The target is a protein of the carboxymuconolactone decarboxylase family from Pseudomonas, and the sequence below may be just one domain of it. The family takes its name from an enzyme that helps bacteria break down aromatic compounds. The binder is a nanobody, a single antibody domain that reaches its target mainly through three loops, CDR1 to CDR3. Its residues are numbered straight along the chain shown.

Every structure and every outcome here comes from computer prediction; nothing has been tested at the bench.

Target sequence: MSDVLDGRSIRTAVMGERFVERAMSSANEFTLPLQEFINDHAWGSVWLREGIPLKLRSLVTVAVLTALKSPKELSGHVRGALNNGCTPEEIREVILHCAVYAGVPASAEGFRVANAVIEEATSEPVCS

Starting nanobody: QVQLQESGGGLVQAGGSLRLSCAASGSTISNSITTWYRQAPGKQREWVATMLPNGRTAYASSVEGRFTLSRDNAKNTVYLQMNSLKPEDTAVYYCNLQYRLGQYWGQGTQVTVSS

The site is a largely helical surface of the target. One part runs from Leu5 to Ala13, with a greasy patch around Leu48 and Leu54 beside it. Asn83 and Asn84 lie along one edge, and a loop from Glu50 to Pro53 lies along another. In the starting model, the binder's CDR2 covers the Ile10, Ala13 and Asn83 region, CDR1 reaches Leu54 through Ile33, and CDR3 lies over Pro53 to Lys55. The binder's framework adds a salt bridge from Arg45 to the target's Glu50.

Each mutant below is compared with the incumbent, the best design so far. The starting nanobody is the first incumbent.

## P53H in CDR2

Q: Tell me if P53H compromises binding.

A: Yes, binding is predicted to be compromised. In the incumbent, the binder's Pro53 sits against the target's Asn84. The model can't place His53 with confidence, so no new contact can be relied on. Perhaps the compact proline suits this edge better than a larger, polar ring. The incumbent stays.

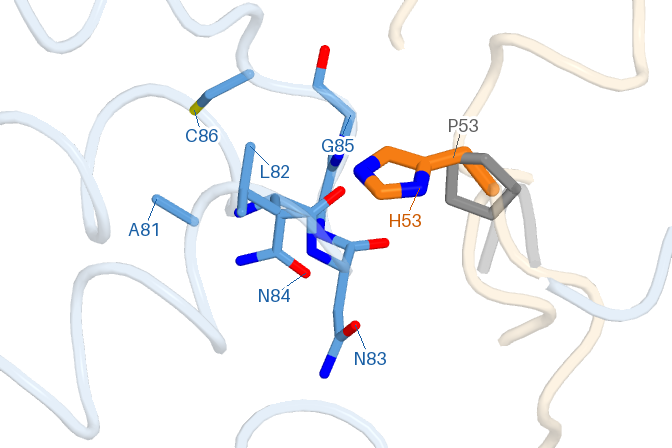
Close-up of P53H laid onto the earlier design's pose, with the old side chain gray, the new one orange and target residues, including Asn83, Asn84 and Gly85, blue. In every panel, a dashed line is a polar contact in that particular model; the discussion ignores those that don't recur across predictions.

## Y99W in CDR3

Q: Say what Y99W does to the interaction with the target.

A: It is predicted to tighten the interaction by a large margin. The contacts don't say why: neither Tyr99 nor Trp99 holds a steady contact with the target. An indirect effect within the binder is possible, but the model doesn't show one. The mutant becomes the incumbent, so Trp99 is carried forward.

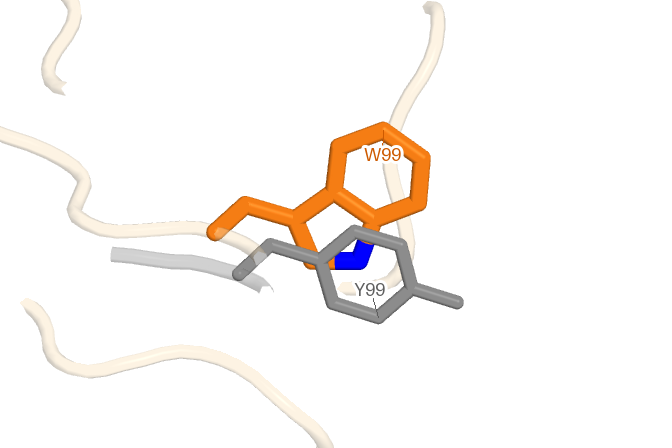
Close-up of Y99W, with no target residue near enough to be drawn.

## R100V and G102S in CDR3

Q: Do R100V and G102S together strengthen or weaken the complex with the target?

A: They weaken it, and the predicted loss is large. In the incumbent, Arg100 only grazes the target's Lys55, and Gly102 only grazes its Pro53. Neither replacement gets a trustworthy position. Contacts this slight don't account for so big a drop, and because the changes come together, the blame can't be divided. Both are dropped.

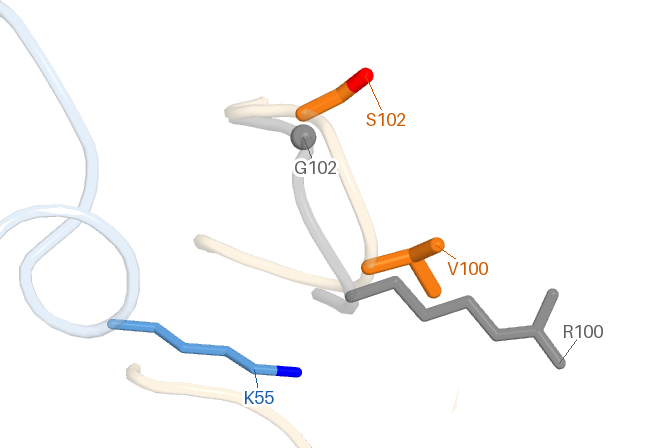
Close-up of R100V and G102S laid onto the earlier design's pose, with the target's Lys55 drawn.

## R56N in CDR2 with Q103F in CDR3

Q: Tell me if R56N and Q103F compromise binding.

A: They don't; the pair is predicted to strengthen it. Asn56 keeps what Arg56 had, a side-chain hydrogen bond to the backbone of the target's Ala13 and packing on that residue. At 103, Gln gives up a hydrogen bond to the backbone of Glu50, while Phe packs on Glu50 and Pro53. The binder's Leu52 also gains contact with Asn83. The aromatic ring may pay for the lost hydrogen bond, but the two changes share the credit. Both are carried forward in the new incumbent.

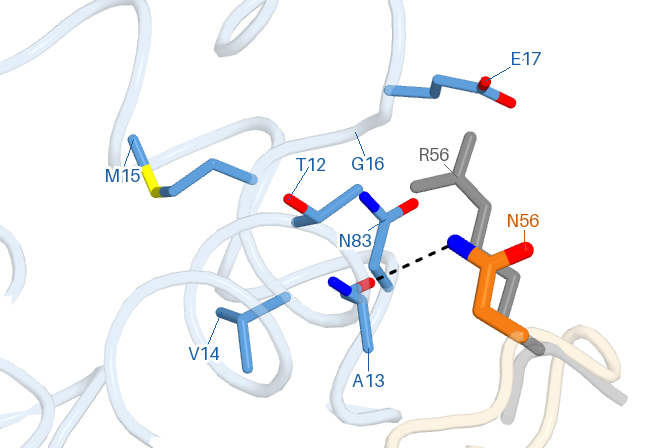
Close-up of the R56N change, with target residues including Ala13, Gly16 and Asn83.

## I33V in CDR1

Q: Say what I33V does to the interaction with the target.

A: It is predicted to tighten the interaction. On contacts alone, that is a surprise. Ile33 packs on the target's Leu54 and Asn84, whereas Val33 keeps only Leu54, and the binder's Leu101 loses its packing on Lys55. One possibility is that the smaller side chain fits more easily beside Leu54. Val33 joins the incumbent.

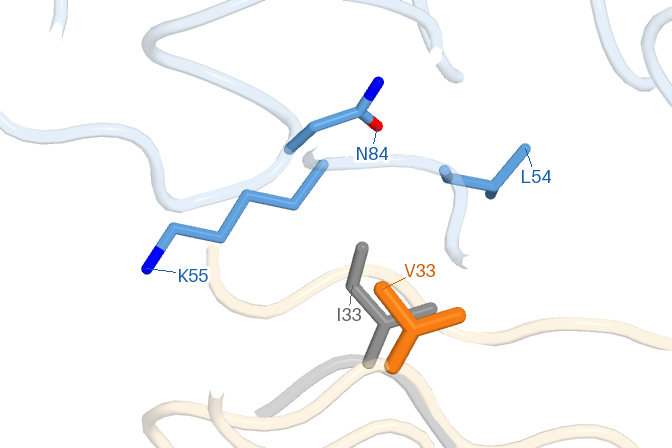
Close-up of I33V, with the target's Leu54, Lys55 and Asn84.

## P53L in CDR2

Q: Does P53L strengthen or weaken the complex with the target?

A: It weakens it, with a large predicted loss. Pro53 rests on the target's Asn84 and Gly85; Leu53 keeps only Gly85. Around it, Val33 loses Leu54 and Leu52 loses Asn83. The binder's Ser61 picks up Asp3 and Leu5, without making up the difference. Leucine is bulkier and more flexible than proline, which may be what unsettles its neighbors. Pro53 stays in the incumbent.

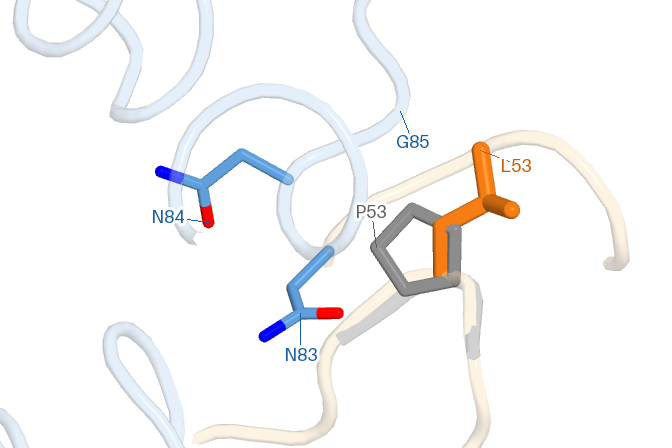
Close-up of P53L, with the target's Asn83, Asn84 and Gly85.

## V33I in CDR1 with L52I in CDR2

Q: Tell me if V33I and L52I compromise binding.

A: Yes, binding is predicted to be badly compromised. V33I restores the starting residue, but Ile33 now has no steady contact where Val33 packs on the target's Leu54. Leu52 touches Ala13, Val14 and Asn83, while Ile52 keeps only Ala13. Isoleucine branches closer to the backbone than leucine, so it may reach less of that surface. The changes arrive together, so neither can be blamed alone, and the incumbent stands.

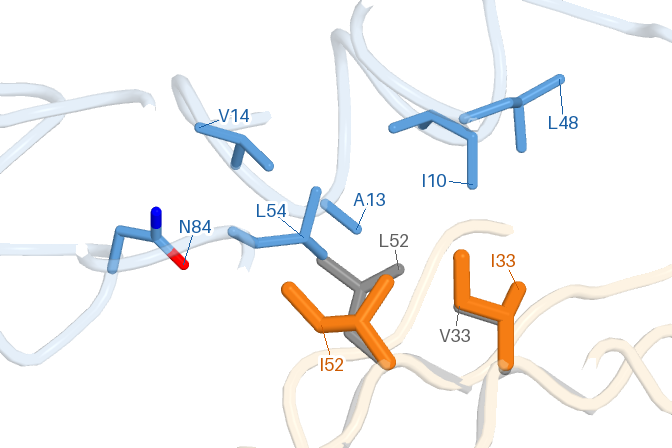
Close-up of V33I and L52I, with the old binder laid onto the new pose and target residues including Ala13, Val14 and Leu54.

## N56W and T57V in CDR2

Q: Say what N56W and T57V do to the interaction with the target.

A: They are predicted to loosen it severely. Asn56 gives up its hydrogen bond to the backbone of Ala13, and Trp56 packs on Ala13 and Gly16 instead. Residue 57 grazes Ala13 before and after. Elsewhere, the binder's Val33 loses Leu54, and Asn54 loses both its hydrogen bond to Asn83 and its packing there; Ser61 gains Leu5. The bulk of tryptophan may push the surrounding loop out of place, though T57V is not ruled out as a contributor. Neither change is kept.

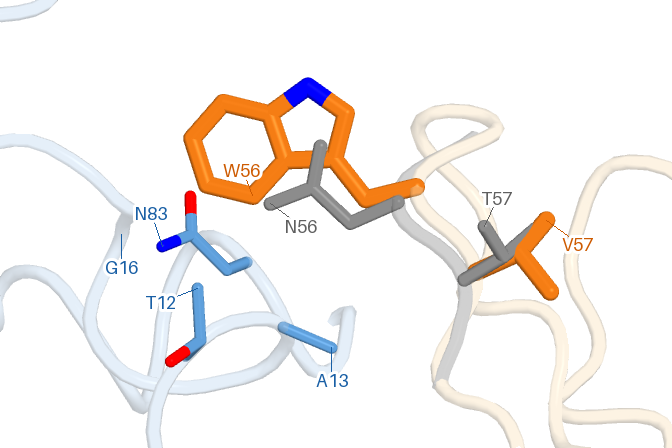
Close-up of N56W and T57V, with the target's Thr12, Ala13, Gly16 and Asn83.

## N54Q in CDR2 with F103N in CDR3

Q: Do N54Q and F103N together strengthen or weaken the complex with the target?

A: They are predicted to weaken it. Asn54 both hydrogen-bonds to and packs on the target's Asn83; Gln54 only packs. Phe103 covers the loop from Glu50 to Pro53, while Asn103 merely brushes Glu50. Ser61 gains packing on Leu5. A small polar side chain can't cover the area an aromatic ring does, which may explain part of the loss, but the pair can't be separated. The incumbent keeps Asn54 and Phe103.

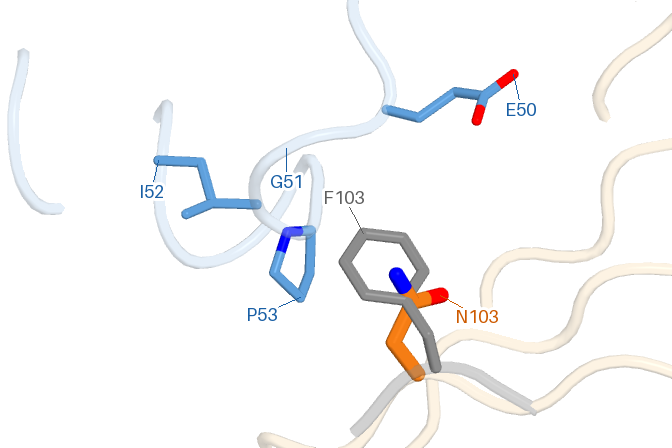
Close-up of the F103N change, with the target's Glu50, Gly51, Ile52 and Pro53.

## N54V in CDR2

Q: Tell me if N54V compromises binding.

A: No, binding is predicted to stay about the same. Asn54 hydrogen-bonds to the target's Asn83 and packs on it. Val54 can't form that side-chain hydrogen bond, but it keeps the packing. The hydrogen bond may therefore be worth little here. With no gain predicted, Asn54 stays in the incumbent.

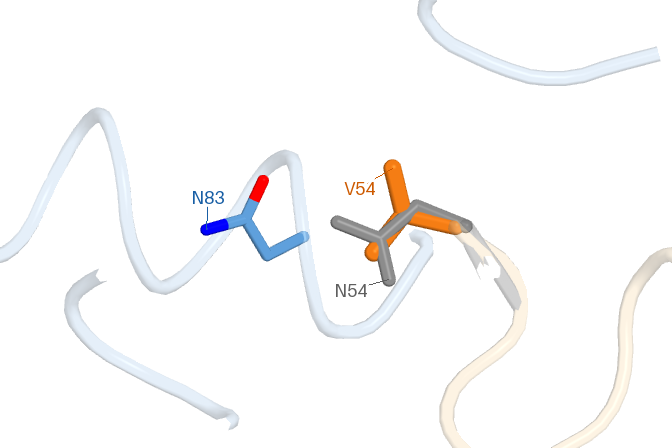
Close-up of N54V, with the target's Asn83.

## V33R in CDR1

Q: Say what V33R does to the interaction with the target.

A: It is predicted to loosen the interaction greatly. Val33 packs on the target's Leu54, and the model finds no dependable position for Arg33. A long, charged side chain is a poor replacement for a small greasy one beside a leucine, which is the likely reason. Val33 remains.

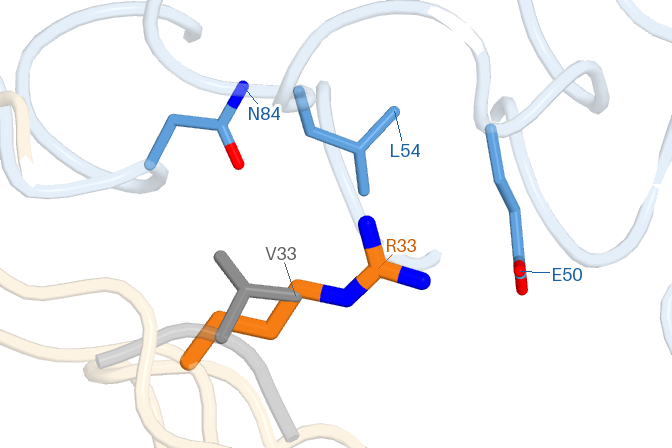
Close-up of V33R, with the target's Glu50, Leu54 and Asn84.

## R100E and L101I in CDR3

Q: Do R100E and L101I together strengthen or weaken the complex with the target?

A: They do neither, as far as the prediction shows. Residue 100 only grazes the target's Lys55, whether it is Arg or Glu. Leu101 lightly touches Pro53, while Ile101 packs on Leu56. Reversing the charge at 100 may matter little because the contact is so slight, although two small opposing effects could also cancel out. The incumbent is unchanged.

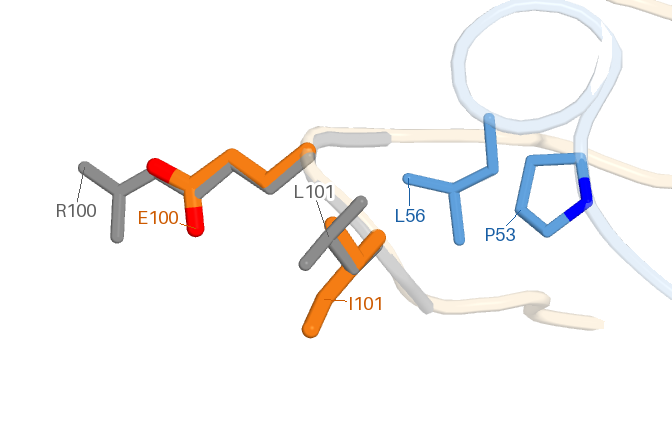
Close-up of R100E and L101I, with the target's Pro53 and Leu56.

## I29V in CDR1 with L101Y in CDR3

Q: Tell me if I29V and L101Y compromise binding.

A: They don't; binding is predicted to be stronger. Residue 29 has no steady contact with the target before or after. Leu101 barely meets Pro53, whereas Tyr101 packs on Leu56 and hydrogen-bonds to Glu90. Ser61 also gains packing on Leu5. Tyrosine brings both a ring and a hydroxyl group, which suits a greasy residue with an acidic one nearby. That makes L101Y the likelier source of the gain, but no mutant here separates the two. Both changes enter the new incumbent.

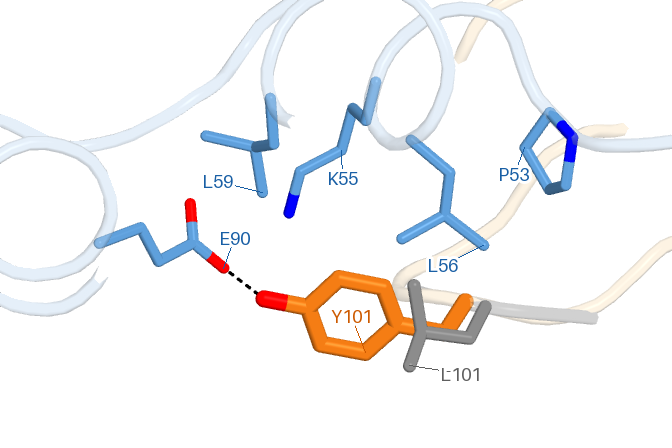
Close-up of the L101Y change, with target residues including Pro53, Leu56 and Glu90.

## T50W in CDR2

Q: Say what T50W does to the interaction with the target.

A: It is predicted to loosen the interaction by a wide margin, even though it adds contacts. Thr50 packs on the target's Ile10; Trp50 reaches Ile10, Leu48 and Leu54, and the binder's own Trp47 gains Ile10. The cost that shows is at Tyr59, whose backbone loses its hydrogen bond to Ser9. So large a side chain may force the binder to sit differently. Thr50 stays.

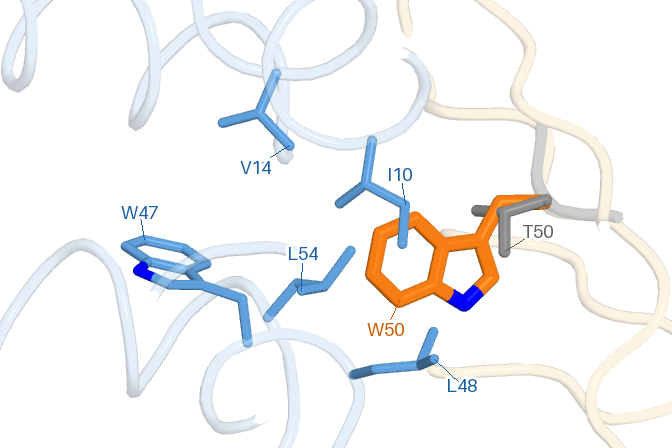
Close-up of T50W, with target residues including Ile10, Leu48 and Leu54.

## N56Y in CDR2 with Y101F in CDR3

Q: Do N56Y and Y101F together strengthen or weaken the complex with the target?

A: They weaken it, and the predicted drop is large. Tyr56 still packs on Ala13 but loses Asn56's hydrogen bond to that residue's backbone. Phe101 packs on Lys55, Leu56 and Leu59, yet it lacks the hydroxyl group and so loses the hydrogen bond to Glu90. Losing both polar contacts at once may outweigh the added packing, though the share of each is unknown. The incumbent keeps Asn56 and Tyr101.

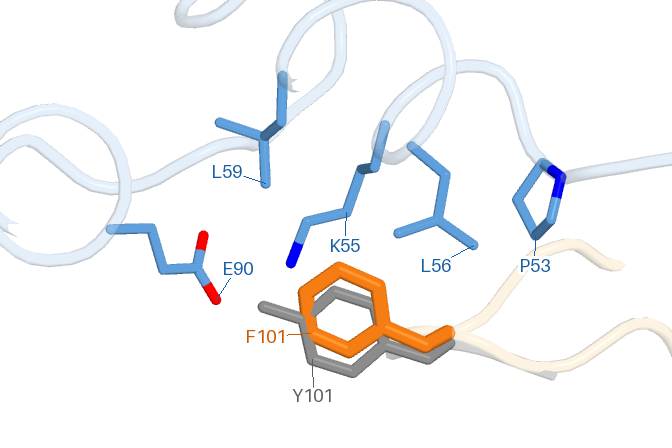
Close-up of the Y101F change, with target residues including Lys55, Leu56, Leu59 and Glu90.

## N56R in CDR2

Q: Tell me if N56R compromises binding.

A: Yes, it is predicted to weaken binding. This change restores the starting residue, and Arg56 makes the same hydrogen bond to the backbone of Ala13 and the same packing as Asn56. Nearby, Asn54 loses its packing on Asn83, while the binder's Trp105 gains Glu50. The longer, charged side chain may crowd its neighbor at 54. Asn56 is retained.

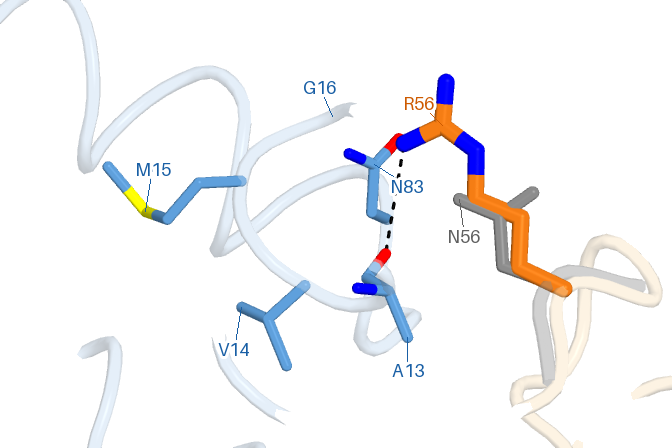
Close-up of N56R, with target residues including Ala13, Gly16 and Asn83.

## F103Q in CDR3

Q: Say what F103Q does to the interaction with the target.

A: Nothing notable; the interaction is predicted to hold. Phe103 packs along the target's loop from Glu50 to Pro53. Gln103, the starting residue, keeps Pro53 and hydrogen-bonds to the backbone of Glu50, and Trp105 gains packing on Glu50. The hydrogen bond may make up for the smaller packing surface. The incumbent keeps Phe103.

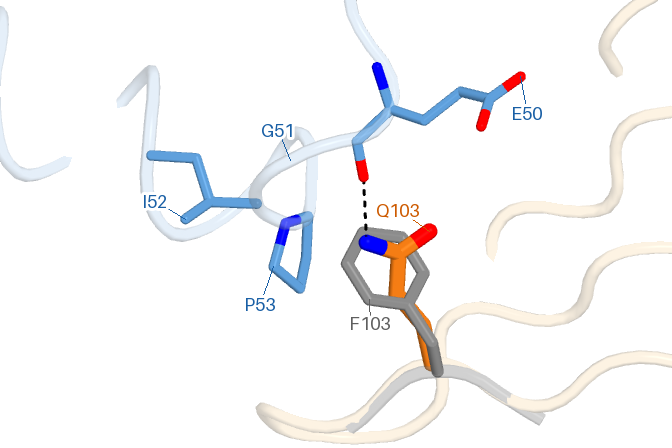
Close-up of F103Q, with the target's Glu50, Gly51, Ile52 and Pro53.

## The design that remains

The last incumbent is the best design overall. It carries I29V, I33V, R56N, Y99W, L101Y and Q103F, and it is predicted to bind far better than the starting nanobody.

Best design: QVQLQESGGGLVQAGGSLRLSCAASGSTVSNSVTTWYRQAPGKQREWVATMLPNGNTAYASSVEGRFTLSRDNAKNTVYLQMNSLKPEDTAVYYCNLQWRYGFYWGQGTQVTVSS

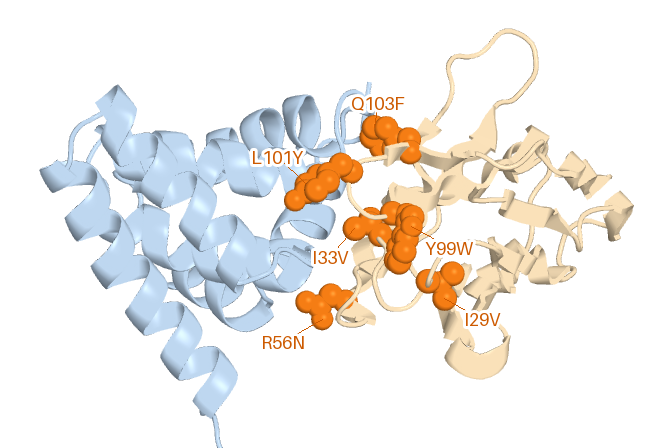
The whole complex, with the target pale blue, the binder pale orange, and the side chains that differ from the start shown as orange spheres.

## What this target wants from a binder

The predictions favor a binder that fits closely against the helices and places a few polar groups precisely. Beside the target's Leu54, position 33 does best with a small greasy side chain: valine is preferred to isoleucine, and arginine fares badly. At 53, compact proline beats both histidine and leucine against Asn84 and Gly85. Position 50 favors small threonine over tryptophan.

At 56, asparagine is the best choice tried. Its hydrogen bond to the backbone of Ala13 seems useful but is not enough by itself, since arginine makes it too and ranks lower. The aromatic replacements lose it and do much worse, though always alongside another change. Leucine at 52 covers more of the target than isoleucine, again with a second change present.

In CDR3, tyrosine at 101 can pair packing on Leu56 with a hydrogen bond to Glu90, and the predictions lean toward keeping both. Position 103 accepts either an aromatic ring or a glutamine that can bond to the loop's backbone; asparagine looks poorer, but was tried only in a pair. At 54, packing on Asn83 seems to matter more than the hydrogen bond. Tryptophan at 99 is strongly favored for reasons the contacts don't reveal.

What to avoid is bulk forced into CDR2, charge beside Leu54, and the assumption that more contact means a better design: T50W gains packing and still falls far behind.